The target is a putative restriction endonuclease domain-containing protein from Gammaproteobacteria.

Target sequence: MPIVKHNVKLSVEEYLEGEQHSDIRHEYERGEVVAMVGASRNHGRIAGNVFVTLHQHLAETPCDVFMSDMKVHVDDCFFYPDVVVGCDAEDNHDFYLERPVLIVEVLSETTAHRDRTVKRLAYQSIPTLQEYLLLEQDRPRAELYRRGQPGWDLAIHGPGEQIQLASIDLALAVDELYRGVRFKPEG

Starting minibinder: RDEPGEGDTRHIFAFEFPDAGSDNPDDNTATLIVTESEDGEFLVEPFLVRNPSLYPDARRQAVEYFRAQ

A model of the two together, with the target as the first chain:
Amino acid sequence: MPIVKHNVKLSVEEYLEGEQHSDIRHEYERGEVVAMVGASRNHGRIAGNVFVTLHQHLAETPCDVFMSDMKVHVDDCFFYPDVVVGCDAEDNHDFYLERPVLIVEVLSETTAHRDRTVKRLAYQSIPTLQEYLLLEQDRPRAELYRRGQPGWDLAIHGPGEQIQLASIDLALAVDELYRGVRFKPEG
Amino acid sequence: RDEPGEGDTRHIFAFEFPDAGSDNPDDNTATLIVTESEDGEFLVEPFLVRNPSLYPDARRQAVEYFRAQ
Repeated sequence: MPIVKHNVKLSVEEYLEGEQHSDIRHEYERGEVVAMVGASRNHGRIAGNVFVTLHQHLAETPCDVFMSDMKVHVDDCFFYPDVVVGCDAEDNHDFYLERPVLIVEVLSETTAHRDRTVKRLAYQSIPTLQEYLLLEQDRPRAELYRRGQPGWDLAIHGPGEQIQLASIDLALAVDELYRGVRFKPEG
Repeated sequence: RDEPGEGDTRHIFAFEFPDAGSDNPDDNTATLIVTESEDGEFLVEPFLVRNPSLYPDARRQAVEYFRAQ
């Protein structure tokens, strides 16, 4: 008869080993895991628009852009941002980044609270992170958190506006991030 | 339901099989994640199982645990 232990906390080493072979992705928070859910059509379009724009802009720079499957490691947590940019050649682990400069999340109804609270605070503790961009998928609205001196500043952008990403010297048109995105009509 | 949802409860089980024939205790352990939905359904997934022969027994015991609830 096996010995059963319920509500076990996973070490970081156990999480990374299990995650390598898992059929679904899990985020990790200090011993606990949260399975990730599938993304909507709008989520995929917005994340893809962001990735293509950043990839083209950064092509001749030392910065790398990753979409979906690259973890960010901070404070014994591992998260999967929709898009992440790293510019440090010594930050070269195959499966996670520790020194990103920009993180982008596309919000869904089920993830928005964590992205604005738990994940935002964890990401903001990363010394290299300069900007955290949150994009709504049900309307063209962006929330940009930028590291200040001290603290963080919040800017909100809507249709017809540009988002200034100082971390990578890029102005992003909100309308381009939402190109091809369809919103449900009111009633 | 094929995948976990936001409102689901997650449990991590470790099943240790001291008689499984390896001197390394990590090879004698099966770690499973069980996700329980709000409507009482549950999904069992292997997470860290270095010896696959342990999984059928570990899975059966996880299911029996939740049926006894």

All structures and binding changes here are computed by a model, and none is measured.

## Gly5Leu and Glu45Asp

Would Gly5Leu and Glu45Asp in the binder disrupt binding? Yes, predicted binding is weaker, and the starting design remains the parent. Glu45, on the third strand, hydrogen-bonds to target His26, while loop residue Gly5 has no steady contact. The candidate cannot be placed reliably on the target, and neither replacement can be blamed alone.

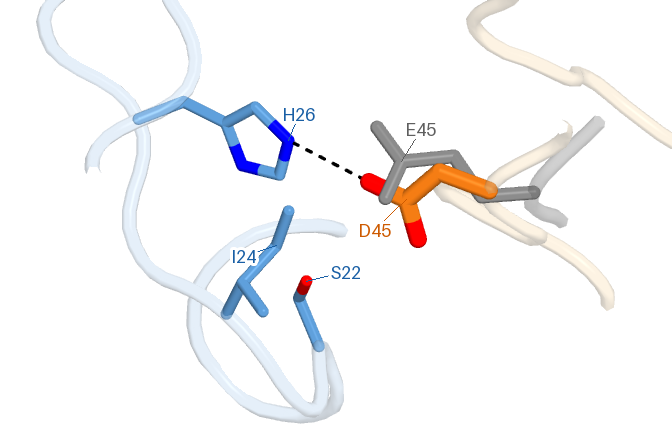
Glu45Asp, with the old side chain gray, the new one orange, and target Ser22, Ile24 and His26 blue. Each close-up shows one of several predicted models, with close polar atoms joined by dashes; the text goes by what most predictions agree on, which may be fewer bonds.

## Glu45Leu

Does the Glu45Leu candidate bind less or more avidly than the parent? About equally, the model says, so the parent stays. Leucine gives up the hydrogen bond to target His26 and rests against target Ile24, a hydrophobic contact that may offset the loss.

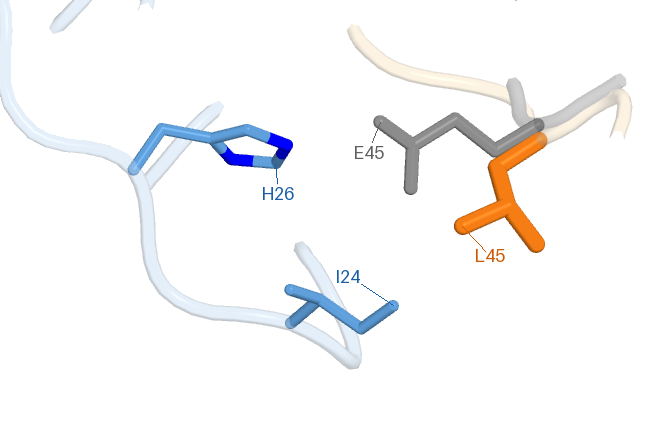
Glu45Leu beside target Ile24 and His26.

## Phe66Leu

Suppose Phe66Leu were present: would this be a poorer binder? No, it is predicted to be a better one, and it becomes the parent. Phe66, in the helix, has no steady target contact, and leucine only grazes target His6. Binder Glu45 gains contact with target Ile24, while binder Glu16 loses its salt bridge to target Lys5. These contacts do not clearly explain the gain.

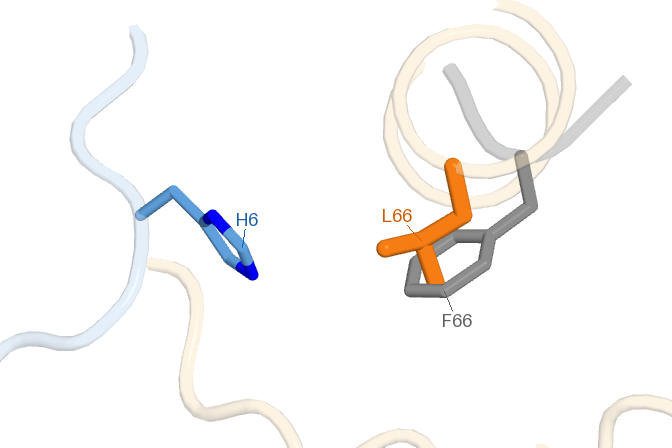
Phe66Leu with target His6.

## Ile12Ala

Is binding lower or higher after Ile12Ala? Neither: predicted binding is essentially the same, and Ile12 stays. Alanine loses contact with target Leu10 but keeps this first-strand position's backbone hydrogen bonds to target Asn7 and Val8. Binder Thr31 picks up Leu10, perhaps compensating.

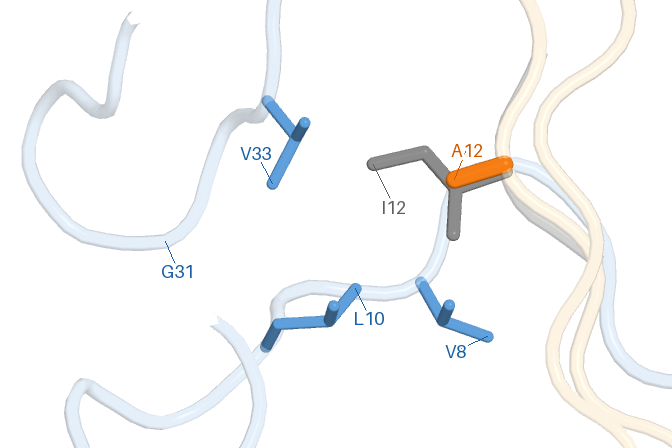
Ile12Ala among target Val8, Leu10, Gly31 and Val33.

## Arg10Pro

What does Arg10Pro do to binding? It leaves computed binding about unchanged and is not kept. On the first strand, arginine lies against target Val34, whereas proline meets neighbouring Val33, apparently an even trade.

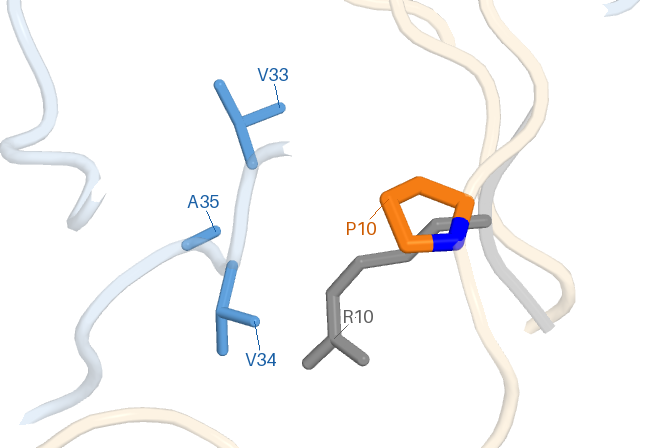
Arg10Pro with target Val33, Val34 and Ala35.

## Ile12Arg and Arg50Lys

Would Ile12Arg with Arg50Lys disrupt binding? Yes, modelled binding suffers, and the pair is dropped. Lys50, in a loop, preserves the salt bridge to target Glu17. Arg12 makes new hydrogen bonds but loses the backbone pairing with target Val8, and binder Ala14 also loses contact with that valine. Suspicion falls on Arg12, though this candidate cannot separate the two.

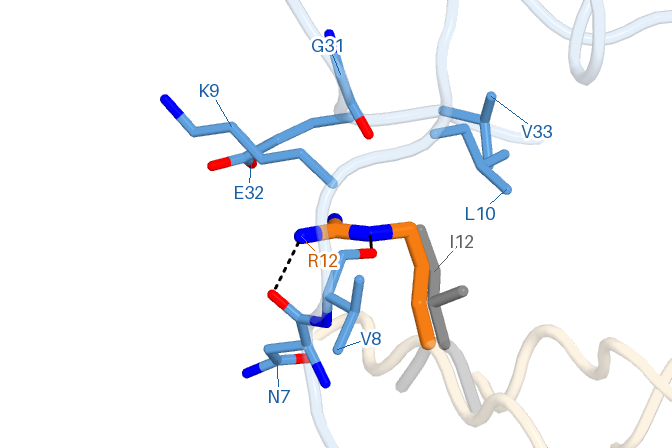
Ile12Arg with target Asn7 through Leu10 and Gly31 through Val33.

## Thr31Met and Phe47Trp

Does a candidate with Thr31Met and Phe47Trp bind less or more avidly? About equally, by prediction, so neither is kept. On the second strand, Thr31 only brushes target Leu10, while methionine settles against both Leu10 and Glu14. On the third, Trp47 keeps phenylalanine's contacts and adds a hydrogen bond to the backbone of target Glu14. Binder Arg50 loses its salt bridge, however, which may cancel any benefit.

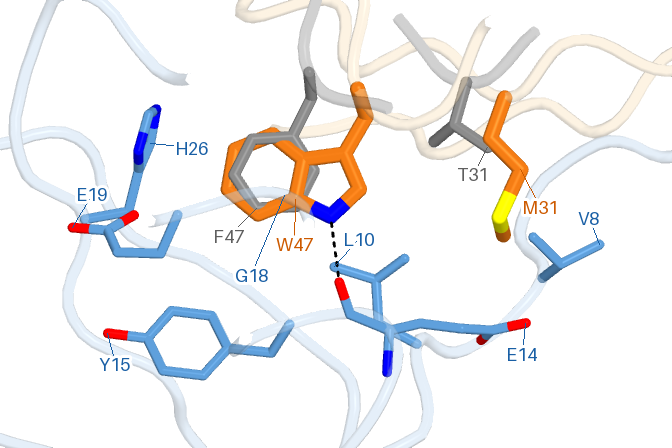
Thr31Met and Phe47Trp with target residues including Leu10, Glu14, Tyr15 and His26.

## Ile12Arg alone

Suppose only Ile12Arg were present: would the binder be poorer? Yes, the model expects so, and the parent stands. Backbone pairing with target Val8 is lost again, despite a new salt bridge to target Glu32. Since alanine is tolerated here, the likely trouble is a long, charged side chain disturbing the pairing.

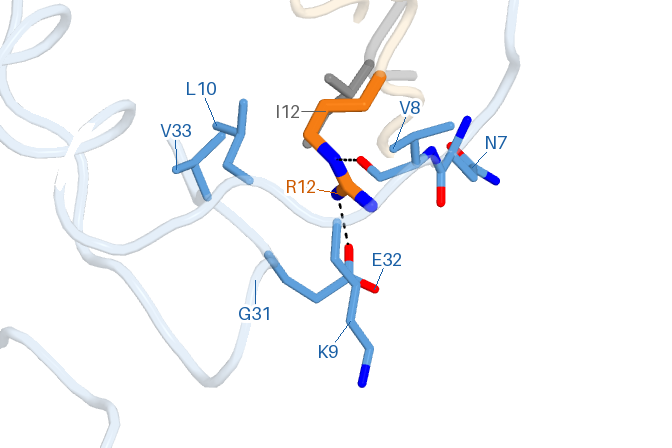
Ile12Arg with target residues including Asn7, Val8, Leu10 and Glu32.

## Ala14Gly and Arg50Lys

Is binding lower or higher after Ala14Gly and Arg50Lys? It is predicted to be much the same, and the parent is retained. Gly14 loses alanine's contact with target Val8 but still pairs the first strand with the backbone of target Lys5. Lys50 supplies the positive charge for target Glu17, as arginine does.

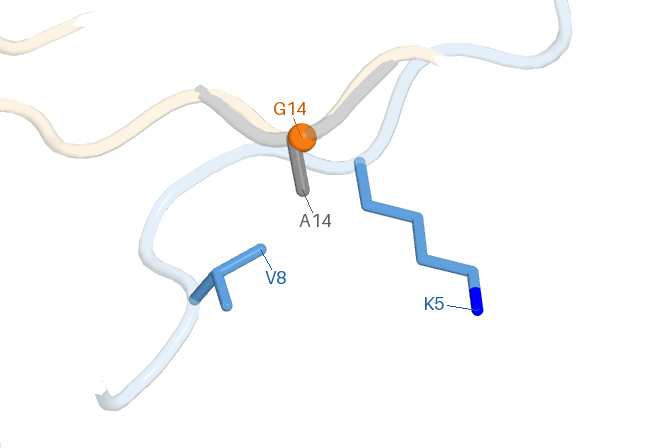
Ala14Gly with target Lys5 and Val8.

## Glu45Arg

How does binding respond to Glu45Arg? The prediction is essentially unchanged, so Glu45 stays. In this parent, glutamate hydrogen-bonds to target Ser22 and His26 and touches Ile24. Arginine keeps only the Ile24 contact, while binder Glu16 regains its salt bridge to target Lys5. A negative charge at position 45 seems dispensable.

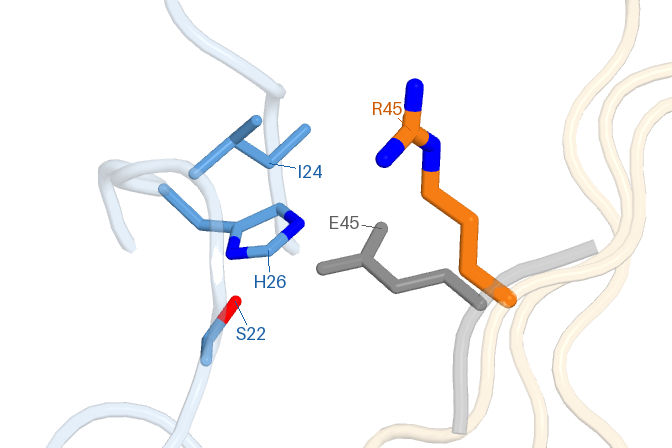
Glu45Arg beside target Ser22, Ile24 and His26.

## Thr35Tyr

Would Thr35Tyr disrupt binding? No, it enhances predicted binding and is carried forward. Threonine, on the second strand, makes no lasting target contact. Tyrosine hydrogen-bonds to target His26 and leans on Ala35, so its long, hydroxyl-tipped aromatic side chain plausibly spans a gap. The binder's early loop also gains contacts, Pro4 with target Ile24 and Ala35, and Glu6 with target Thr110.

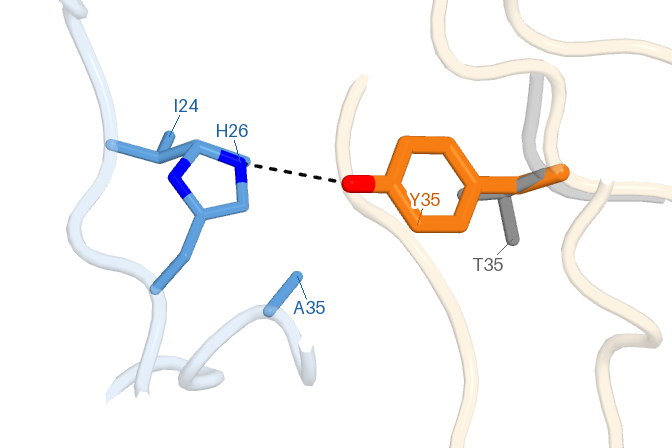
Thr35Tyr with target Ile24, His26 and Ala35.

## Glu45Leu alongside Tyr35

With Tyr35 in place, does the Glu45Leu candidate bind less or more avidly? Again about equally in the model, and it is set aside. Leucine holds the contact with target Ile24 but cannot hydrogen-bond to Ser22 or His26. New contacts from binder Phe47 and Ile33 to those two residues may make up the difference.

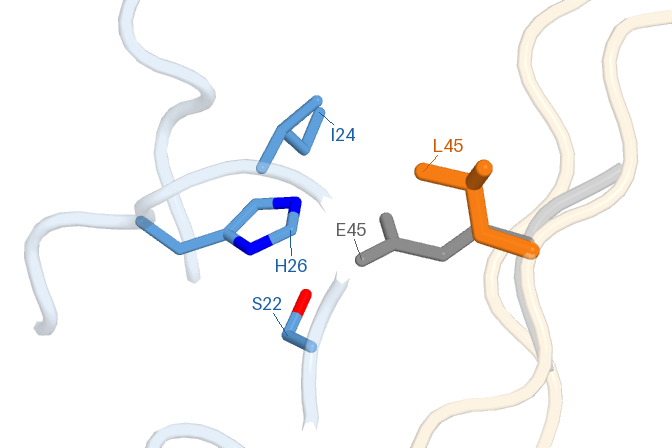
Glu45Leu with target Ser22, Ile24 and His26.

## Phe47Asn

Would Phe47Asn make this a poorer binder? Yes, a far poorer one by prediction, so Phe47 stays. Its ring lies across target Leu10, Tyr15, Gly18, Glu19 and His26. With asparagine, the model finds no dependable arrangement of the complex. Tryptophan is tolerated here alongside Met31, suggesting that this patch needs broad coverage that a small polar amide cannot give.

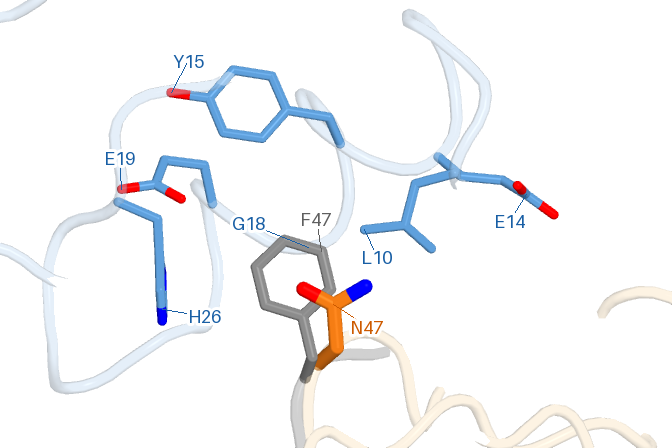
Phe47Asn with target Leu10, Glu14, Tyr15, Gly18, Glu19 and His26.

## Glu6Asp and Arg10Ile

Is binding lower or higher after Glu6Asp and Arg10Ile? Higher, as computed, and both enter the parent. Asp6 keeps the loop's contact with target Thr110 and adds Val37. Arg10 touches target Val34 and hydrogen-bonds to the backbone of Val33; isoleucine exchanges these for nonpolar contact with Val33. Either replacement could be responsible.

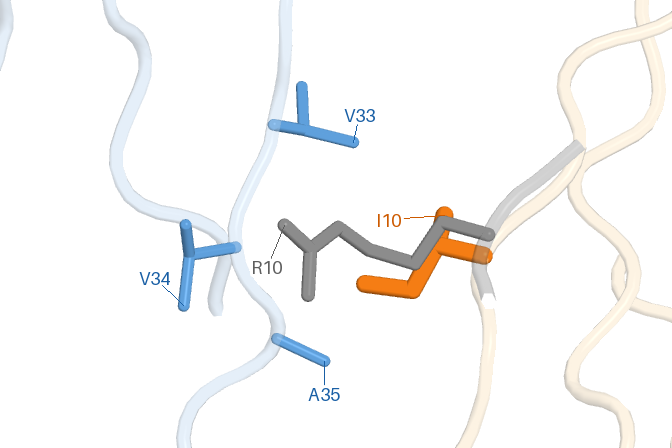
Arg10Ile beside target Val33, Val34 and Ala35.

## Asp6Glu

What is the effect of the reversal, Asp6Glu? Predicted binding is about unchanged, and Asp6 remains. Glutamate touches the same target residues, Val37 and Thr110, and adds a hydrogen bond to the latter. This points to Ile10 as the source of the previous gain. Proline also touches target Val33 without benefit, so isoleucine's preference for strands may matter.

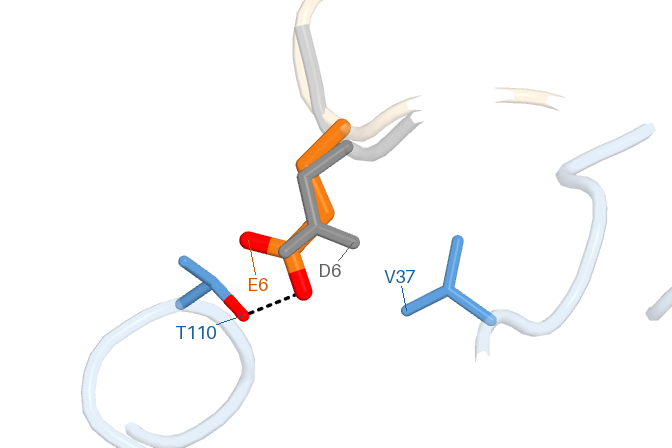
Asp6Glu with target Val37 and Thr110.

## Ile12Arg and Tyr65Glu

Would Ile12Arg with Tyr65Glu disrupt binding? Yes, severely in the model, and both are discarded. Arg12 again loses backbone pairing with target Val8, while Glu65, in the helix, gives up tyrosine's contact with target His6. The drop exceeds that for Ile12Arg alone, hinting that the ring matters, although the parents differ.

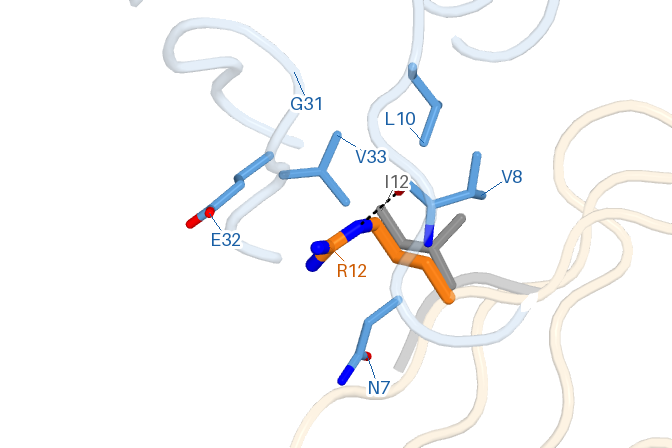
Ile12Arg with target residues including Asn7, Val8, Leu10 and Val33.

## Ile33Asn

Does the Ile33Asn candidate bind less or more avidly than the parent? Much less avidly, the model predicts, so Ile33 stays. This second-strand isoleucine sits against target His26, whereas asparagine only skims His26 and Val33. Binder Ile10 also loses its contact with target Val33. A polar amide probably suits this largely nonpolar spot poorly.

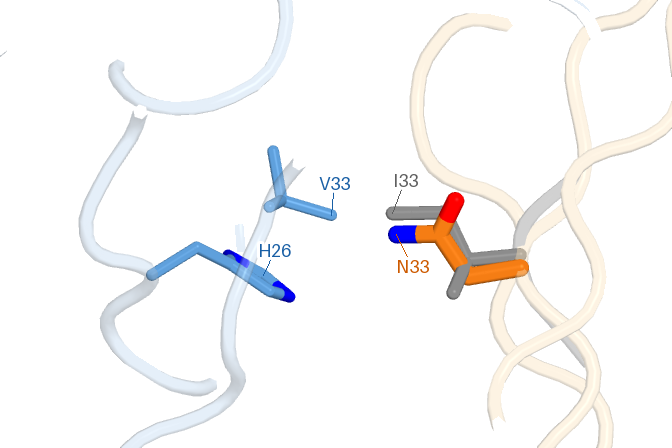
Ile33Asn with target His26 and Val33.

## Phe15Val

Suppose Phe15Val were present: would the binder be poorer? No, predicted binding improves, and the replacement is kept. Phenylalanine, on the first strand, presses against target Pro2 and Val4, while valine makes only glancing contact there. However, binder Glu16 regains its salt bridge to target Lys5, and binder Tyr65 reaches target Val4. The smaller side chain may let its neighbours settle closer.

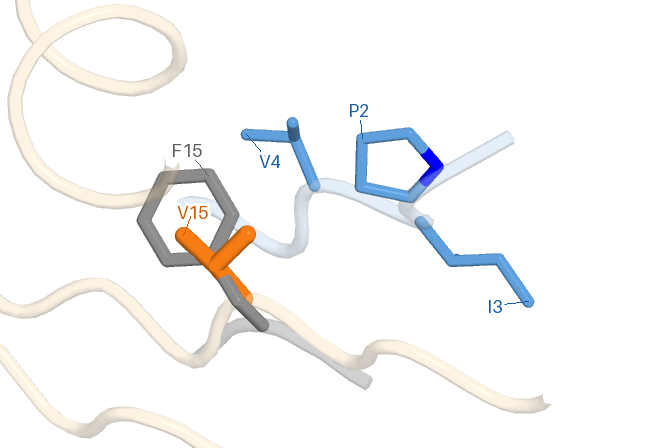
Phe15Val with target Pro2, Ile3 and Val4.

## What the target wants

The best design carries Glu6Asp, Arg10Ile, Phe15Val, Thr35Tyr and Phe66Leu. It is predicted to bind far better than the start, with a confidently modelled interface.

Final sequence: RDEPGDGDTIHIFAVEFPDAGSDNPDDNTATLIVYESEDGEFLVEPFLVRNPSLYPDARRQAVEYLRAQ

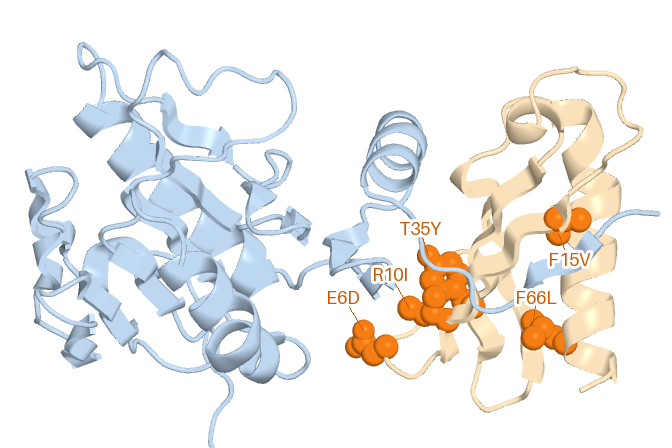
The final complex, with the target pale blue, the binder pale orange, and side chains that differ from the start as orange spheres.

The predictions favor a binder strand whose backbone, at positions 12, 14 and 16, pairs with target Ile3, Lys5, Asn7 and Val8. Beside it, they favor a large aromatic at binder position 47, with hydrophobic Ile33 and hydrogen-bonding Tyr35 against target His26. They also prefer isoleucine at binder position 10, and valine at 15 and leucine at 66 over phenylalanine, though direct contacts explain these less well. Binder Tyr65 is probably worth keeping against target His6.

Other binder positions look permissive: 45 accepts glutamate, leucine or arginine, 6 takes either acidic residue, and 50 reaches target Glu17 with arginine or lysine. The replacements to avoid, according to the predictions, are arginine at 12 and asparagine at 33 or 47, along with the pairing of Gly5Leu and Glu45Asp.